# Designing a nanobody against a DUF2591 domain-containing protein

The target is a DUF2591 domain-containing protein, or one domain of it: MTSKPISTSQLTGIALAYAVGHAMQRPMEILPSEYGSGPRLFVIETHGLRPFRPDRDPGEAWALFCRYGQQARLELHFHYNGASCLQAGIRTGHTADRMVTAGLRAMVTHLHGQAIEIPIQLLDTEQQEGAA

The starting nanobody, numbered sequentially rather than by an antibody scheme: QVQLVESGGGLVQAGGSLRLSCAASGRTSGIKALGWFRQAPGKERDIVAAIFTYSGNTYYADSVKGRFTISRDNAKNTVYLQMNSLKPEDTAVYYCNALVRRPGTDEYDESWGQGTQVTVSS

Co-folded model of the target and the binder:
């Protein structure tokens, strides 16, 4: 499986979901697309194999923020044209068009760092080119 | 639809071995993962092991690593769980599980067997 380093500040979509699960050290598997709707990301949990998309599932995102937000001192801010998430003790942060994206990027930075290896099958053409 | 039938359970003394089998039938071409879960009385169901058919990747719960081995016979659509060095805490109903792609989509469902009892006496 080929991977590329992607800046945490550029993560979006399923690549961001993968980065979250990877930073949390969850066992995961990517099932390739056979019908053009994109690959599927699963986490291996005690109760079953479960789709893992905190990037688009607000309930999953909220649970992660509650678990890690206080520890990492994450502060989520709404803005007129987007959102940001700061790590107050460090005074650095992430911005995005959506609050969930900003918060998840901040979590990946807290748990892993400013860049993370993403399998290329989870990247679109622009992300693959931009990461180079 | 996929149907899963477990077999090979029984009573065994601690330190012994058993081999569980799970035969899959029906629309088996969509199976992308097979696994074993177990449920002890009064407890929640827990993963034991899984194998992904497209990659061959395996997963084991920490409590069974080094003692249990998941394997598969592609020709027979059968997954096995070889359980060695069994302990009384391995006593449970063992369920076979499959992750199955819906025909014509990239969406997935889980299918479950009825379970087979494994009892390990001390």

All structures and outcomes described here are computed predictions, untested by experiment.

## Round 1

The starting design receives R101→F/T105→Y/E107→Y/Y108→L in CDR3. Binder R101 forms a salt bridge with target E34 and lies against Y35, which binder T105 grazes. Binder E107 pairs with target R40, and binder Y108 rests on target L31, R40 and F42.

The variant ranks lower, so the starting design remains the running best. In a shifted pose, F101 covers target L31 and F42, the Y105 backbone bonds to target R40, Y107 brushes target P51, and L108 keeps only target F42. Giving up the original charge pairs may contribute, though the swaps cannot be judged separately.

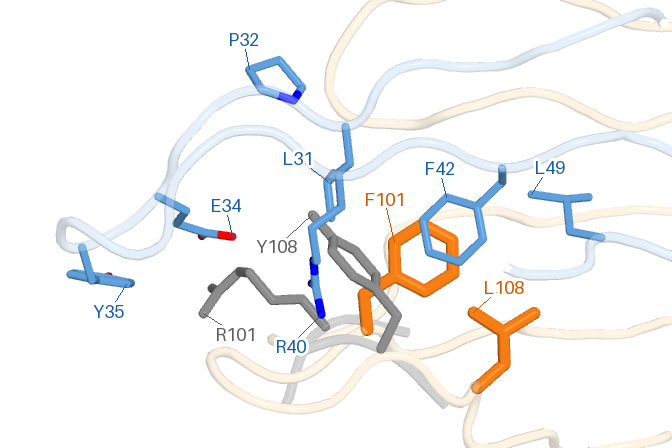
R101→F/Y108→L, with old side chains in gray, new ones in orange, and target residues, including L31, E34, R40 and F42, in blue. The close-ups each come from a single predicted structure, whose polar contacts are dashed; the description keeps to bonds found in a majority of the models.

## Round 2

G104→E adds an acidic side chain at a CDR3 position that only skims target Y35. The ranking hardly moves, and the swap is not kept. E104 now lies against the target's Y35 ring, but this extra contact appears to be worth little.

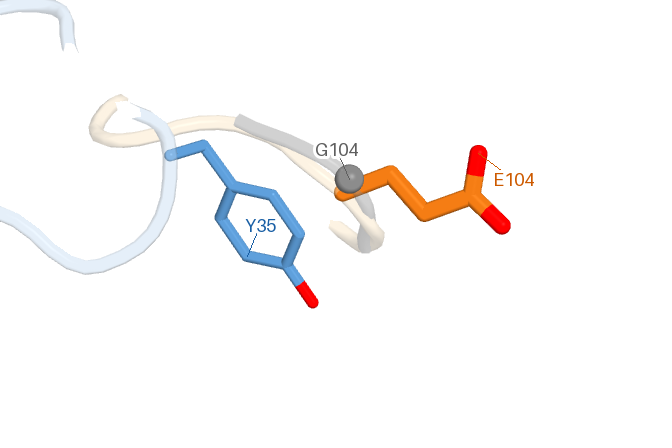
G104→E beside target Y35.

## Round 3

N57→S/L99→I/D106→N/Y108→F spans CDR2 and CDR3. Binder N57 hydrogen-bonds to target E29, L99 contacts target F42 and L49, and Y108 covers target L31, R40 and F42. Binder D106 hydrogen-bonds along the target loop from S33 to S37.

The predicted loss is large, and the running best stands. The variant has no reliable placement on the target, so its contacts cannot be read. Chemically modest swaps can evidently be costly together, although this round cannot say which matters.

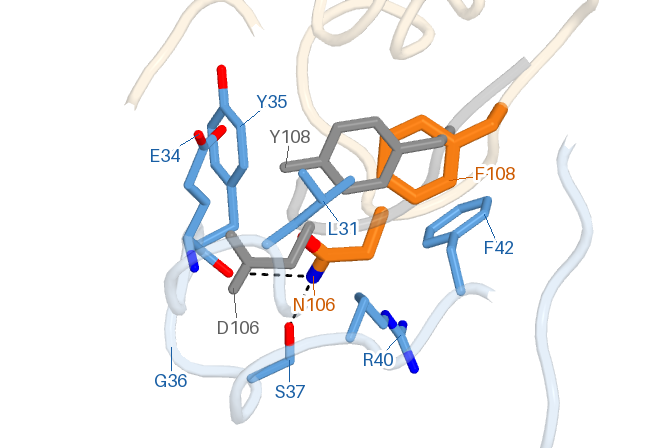
D106→N/Y108→F with target L31, E34 to S37, R40 and F42.

## Round 4

D106→S is made alone. This CDR3 aspartate hydrogen-bonds to target S33 and S37 and to the target backbone from E34 to S37, while its own backbone bonds to target R40.

The modelled interaction gets much weaker, and aspartate stays. No dependable pose emerges. The target loop probably cradles the carboxylate with backbone amides and serine hydroxyls, an arrangement that a short, neutral side chain would satisfy poorly.

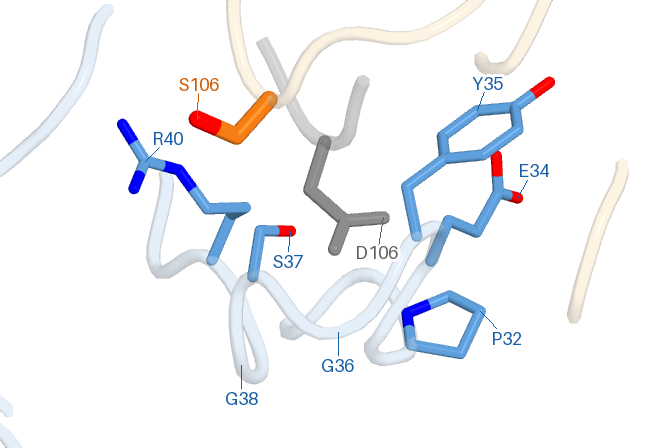
D106→S at the target loop around E34 to G38, with target R40.

## Round 5

A33→G removes a methyl group from CDR1, where the alanine makes only glancing contact with target L49.

This design ranks higher and becomes the running best. G33 has no persistent target contact, but the framework gains some: binder F37 reaches target T46 and L49, and binder I47 meets target I44. Meanwhile, binder Y54 leaves target E29, and binder R45 loses its backbone bond to target H47. The benefit seems indirect, perhaps because glycine's small size or flexibility lets the binder settle differently.

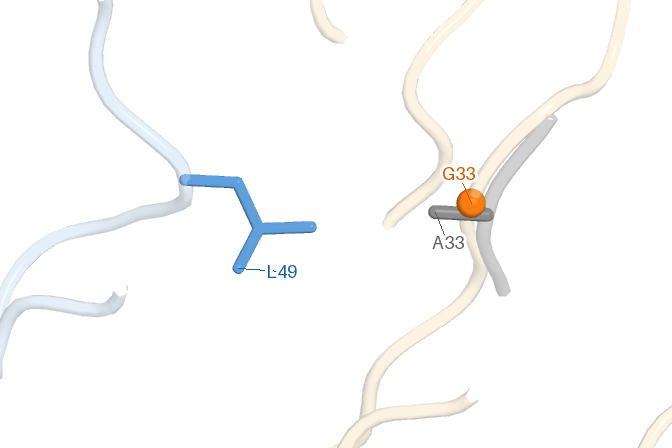
A33→G near target L49.

## Round 6

Y59→D replaces a CDR2 tyrosine that leans on target P27 and I44. The result is a predicted loss, leaving the A33→G design in place. D59 still touches both residues, while binder I47 loses target E45 and binder K32 gains target L31. In this setting, a small charged group may cover the nonpolar patch less well than an aromatic ring.

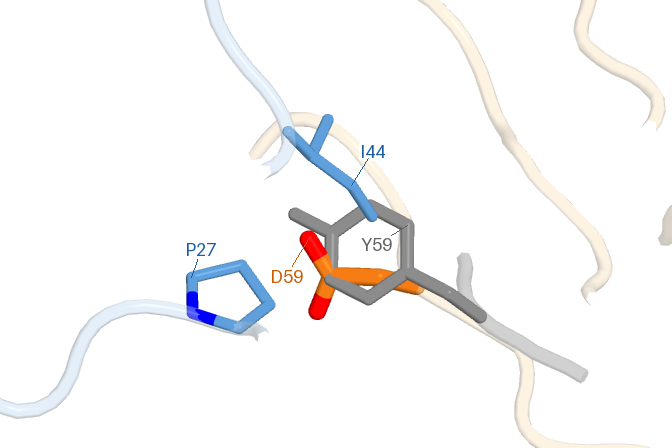
Y59→D with target P27 and I44.

## Round 7

This round combines F52→V/Y54→H/R101→K/G104→R. In CDR2, F52 contacts target E29, I44 and L49, while Y54 lies on target L31 and P32 and hydrogen-bonds to E34. In CDR3, R101 engages target E34 and Y35, and G104 skims that same tyrosine.

The combination ranks far lower and is dropped. V52 retains only target E29, H54 loses target E34, and K101 keeps the salt bridge but leaves target Y35, which R104 scarcely reaches. The framework contacts gained in round 5 also disappear. Thinner hydrophobic packing is a plausible cause, without any one swap being implicated.

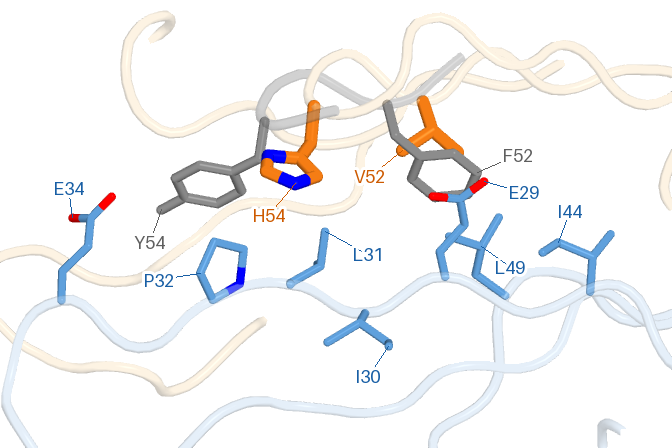
F52→V/Y54→H among target E29 to P32, E34, I44 and L49.

## Round 8

D106→E lengthens the CDR3 acid that bonds to the target's S33 to S37 loop. The modelled interaction weakens, so the running best is unchanged.

E106 still bonds to target S33 and the backbone of E34 and Y35, but no longer to G36 or S37. Keeping the charge appears less damaging than introducing serine, yet the extra methylene probably puts the carboxylate out of register with the loop.

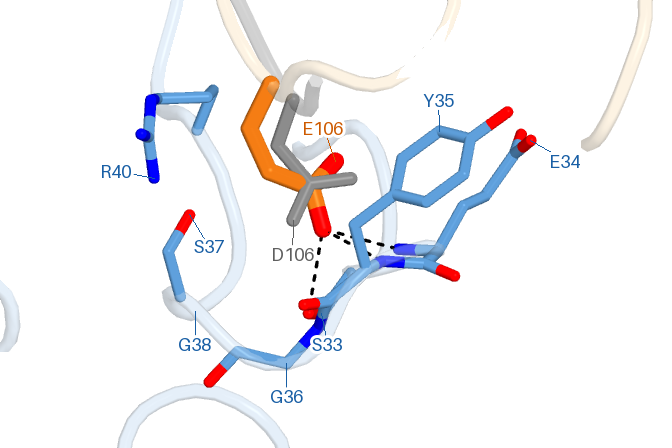
D106→E with target S33 to G38 and R40.

## Round 9

E110→N alters a CDR3 glutamate that rests against target L49 and hydrogen-bonds to its backbone. The swap brings a predicted loss and is discarded. N110 preserves the hydrogen bond but not the packing, and binder F37 also loses target L49. The shorter side chain may leave this leucine less well covered, although the missing charge could matter too.

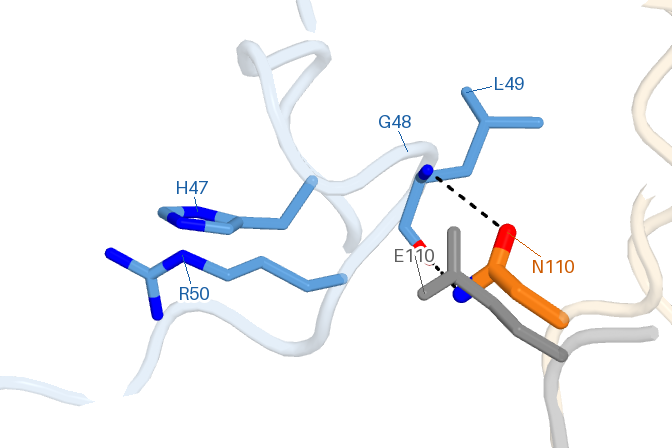
E110→N beside target H47 to R50.

## Round 10

The swaps are F52→Y/Y59→G/T105→S/E107→Y. In CDR2, F52 sits on target E29, I44 and L49, and Y59 on target P27 and I44. In CDR3, T105 grazes target Y35, and E107 forms a salt bridge with target R40.

A much weaker modelled interaction rules the set out. Y52 keeps its partners and adds target F42, but G59, S105 and Y107 make only marginal contact. Binder K32 also loses its salt bridge to target E34. Lost charge pairs and reduced packing at binder position 59 could both contribute.

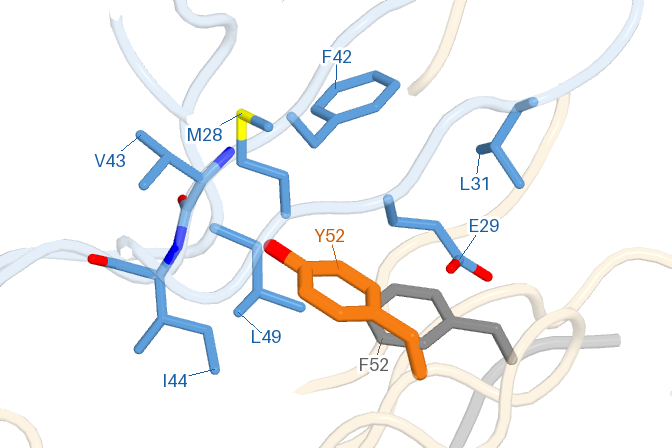
F52→Y with target residues including E29, F42, I44 and L49.

## Round 11

G30→S/T53→V/Y54→L/Y59→D changes CDR1 and CDR2. Binder G30 and T53 have no lasting target contact. Y54 lies on target L31 and P32 and bonds to E34, while Y59 contacts target P27 and I44.

The outcome is a predicted gain, and all four swaps join A33→G in the running best. V53 and L54 make backbone hydrogen bonds to target E29, D59 keeps the tyrosine's partners, and S30 remains uninvolved. Binder D46 and A50 gain target T46 and I44, respectively, though binder K32 loses its salt bridge and F37 some packing.

CDR2 seems to fit more closely along the target strand carrying E29. Since Y59→D alone ranks lower, its companions probably offset or alter its effect.

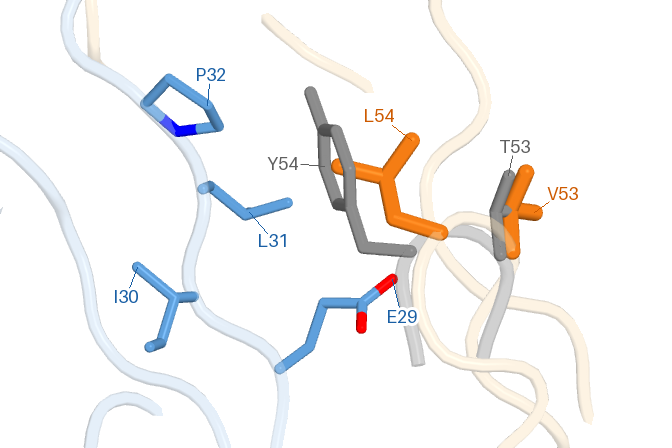
T53→V/Y54→L with target E29 to P32, the old binder superimposed on the new pose.

## Round 12

L34→Q/R101→H/T105→E/Y108→V involves CDR1 and CDR3. Binder L34 and T105 lightly brush target L49 and Y35, respectively. R101 pairs with target E34, and Y108 spans target L31, R40 and F42.

The design ranks far below the running best and is set aside. H101 lacks the salt bridge, V108 reaches only target F42, and Q34 and E105 stay peripheral. The likely cost is the combined removal of a charge pair and a broad aromatic contact, though a polar residue at binder position 34 might also disturb the fold.

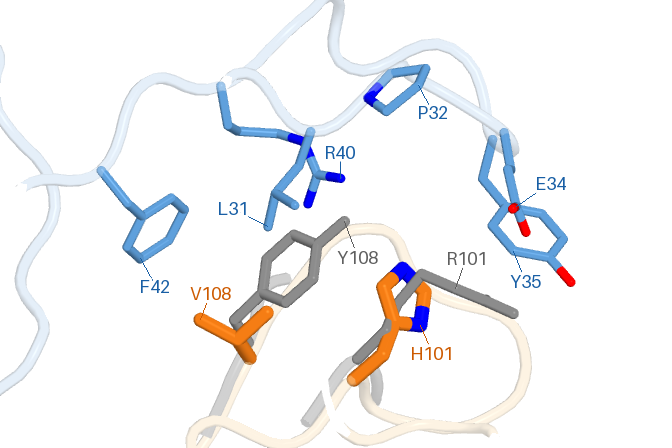
R101→H/Y108→V near target L31, E34, Y35, R40 and F42.

## Round 13

T58→F/N97→K/T105→S/E107→F alters CDR2 and CDR3. T58 has faint contact with target P27 and I44, N97 with target L49, and T105 with target Y35. E107 supplies the salt bridge to target R40.

A large predicted loss follows, and nothing is carried forward. The pose is too uncertain for contacts to explain the result. Phenylalanine cannot replace the salt bridge, and added bulk or charge elsewhere may be hard to accommodate.

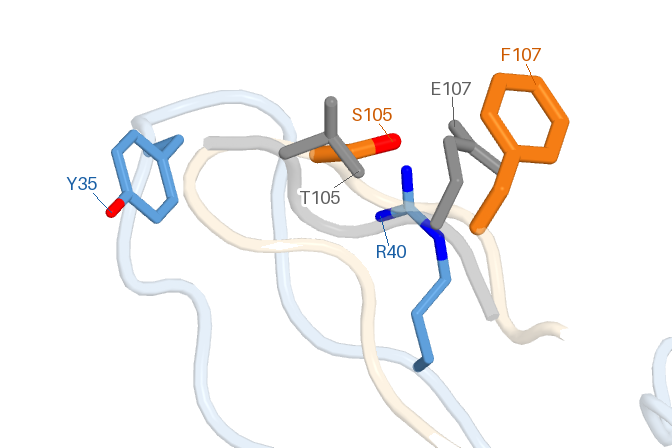
T105→S/E107→F overlaid on the earlier design's pose, with target Y35 and R40.

## Round 14

F52→H changes only the CDR2 phenylalanine, which in the running best nestles against target M28, E29, F42, V43 and I44. The modelled interaction becomes far weaker, and phenylalanine is retained. The variant cannot be placed with confidence. Histidine is aromatic but smaller and more polar, which probably suits this largely hydrophobic strand surface poorly.

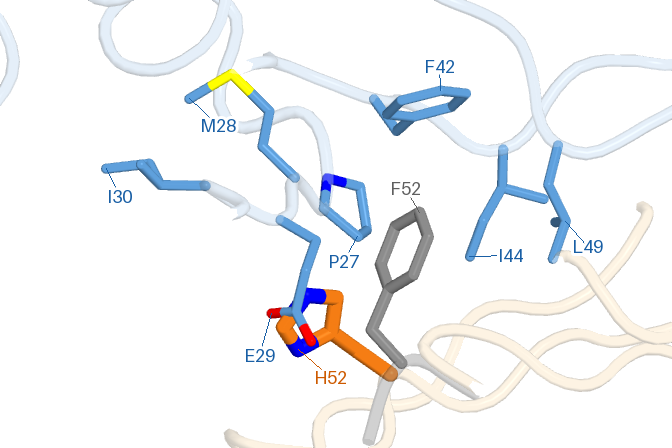
F52→H overlaid on the earlier design's pose, with target residues including M28, E29, F42 and I44.

## Round 15

G104→N places a neutral amide at the CDR3 glycine bordering target Y35. There is no appreciable predicted change, and the running best keeps glycine. N104 settles against the target tyrosine, as glutamate does in round 2, suggesting again that this contact adds little.

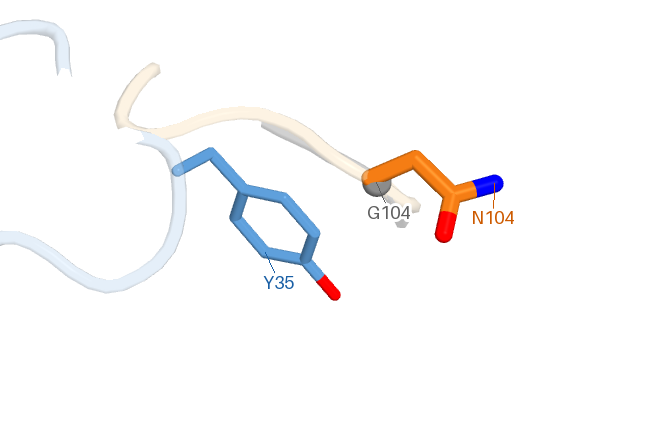
G104→N next to target Y35.

## Round 16

F52→Y/N57→T/N97→Y/Y108→V affects CDR2 and CDR3. F52 covers target M28, E29 and F42 to I44, while N57 touches target P27 and bonds to the M28 backbone. N97 grazes target L49, and Y108 lies across target L31, R40 and F42.

This variant ranks much lower and is not adopted. With no trustworthy pose, the cause remains open. Altering both aromatic residues that meet target F42 may undermine the hydrophobic centre of the interface.

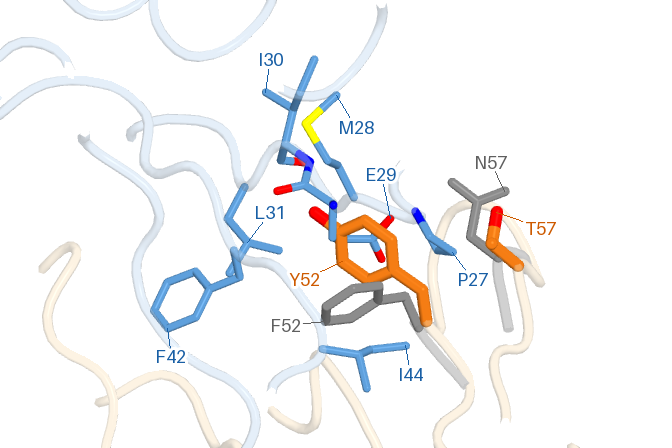
F52→Y/N57→T overlaid on the earlier design's pose, with target P27 to L31, F42 and I44.

## Round 17

T105→L puts a larger, nonpolar side chain at a CDR3 position in slight contact with target Y35. The design ranks about level with the running best, which is retained. L105 is just as loosely associated with the tyrosine, so its added hydrophobic surface probably finds little to cover.

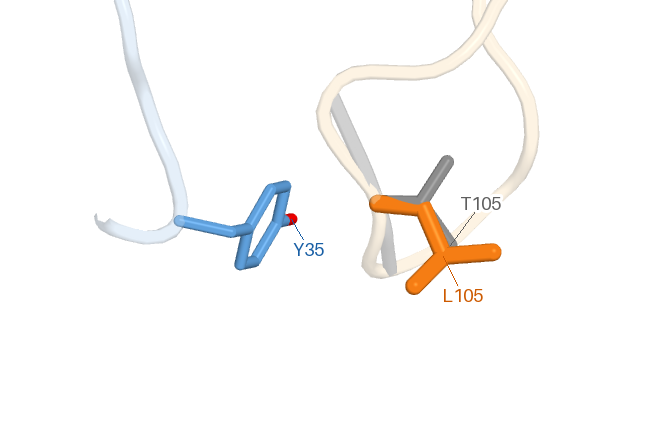
T105→L alongside target Y35.

## Round 18

The binder receives F52→L/T58→S/Y108→F/E110→K. In CDR2, F52 contacts target M28, E29 and F42 to I44, and T58 skims target P27 and I44. In CDR3, Y108 covers target L31, R40 and F42, and E110 bonds to the backbone of target L49.

The predicted loss is large, and the swaps are rejected. L52 gains target L49 but loses F42 and V43, while the other swapped residues keep their partners. Binder V53 loses its backbone bond to target E29, and framework packing thins. A poorer CDR2 fit is plausible, though the charge reversal at binder position 110 may also count.

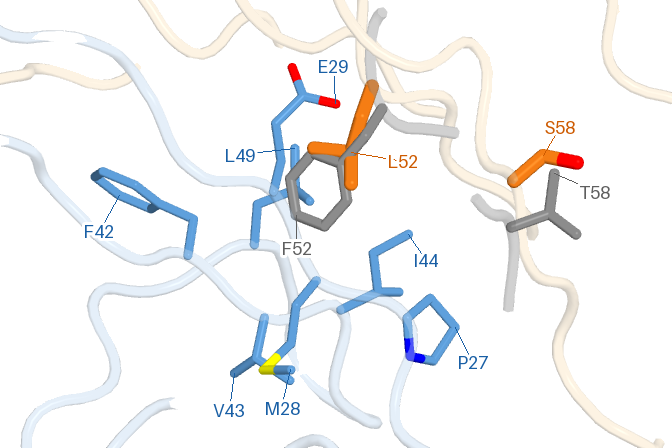
F52→L/T58→S with target P27 to E29, F42 to I44 and L49.

## What the predictions favor

The best design overall comes from round 11, carries G30→S/A33→G/T53→V/Y54→L/Y59→D, and ranks far higher than the start, with a confidently predicted interface.

Its sequence: QVQLVESGGGLVQAGGSLRLSCAASGRTSSIKGLGWFRQAPGKERDIVAAIFVLSGNTDYADSVKGRFTISRDNAKNTVYLQMNSLKPEDTAVYYCNALVRRPGTDEYDESWGQGTQVTVSS

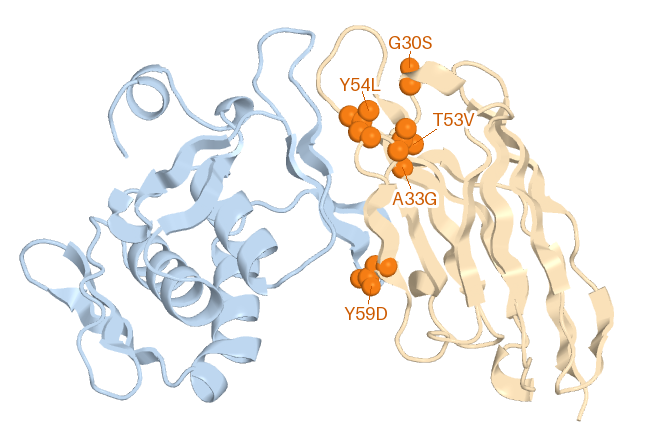
The whole final complex, with the target pale blue, the binder pale orange and side chains that differ from the start as orange spheres.

The predictions most clearly favor two binder side chains. Aspartate at 106 appears to have the charge and length for the target's S33 to S37 loop, and both serine and glutamate rank lower. Phenylalanine at 52 suits the hydrophobic surface around target F42 and I44. Histidine there is a large predicted loss on its own, while valine, leucine and tyrosine appear only in combinations that rank far lower.

Around these anchors, the favored binder runs V53, L54 and S55 along target E29 through backbone hydrogen bonds, has glycine at 33, and sets framework F37 and I47 against the target's I44 to G48 stretch. It keeps glutamate at 110 in preference to asparagine. It also retains basic R101 opposite target E34, acidic E107 opposite target R40, and aromatic Y108 over target L31 and F42, although these three are never tested singly.

The swaps tried alone at binder positions 104 and 105 offer no predicted benefit, and Y59→D is favored only as part of the round 11 set. Overall, the predictions favor adjusting how CDR1 and CDR2 sit, while avoiding swaps that disturb the aspartate, the central aromatic rings or the CDR3 charge pairs.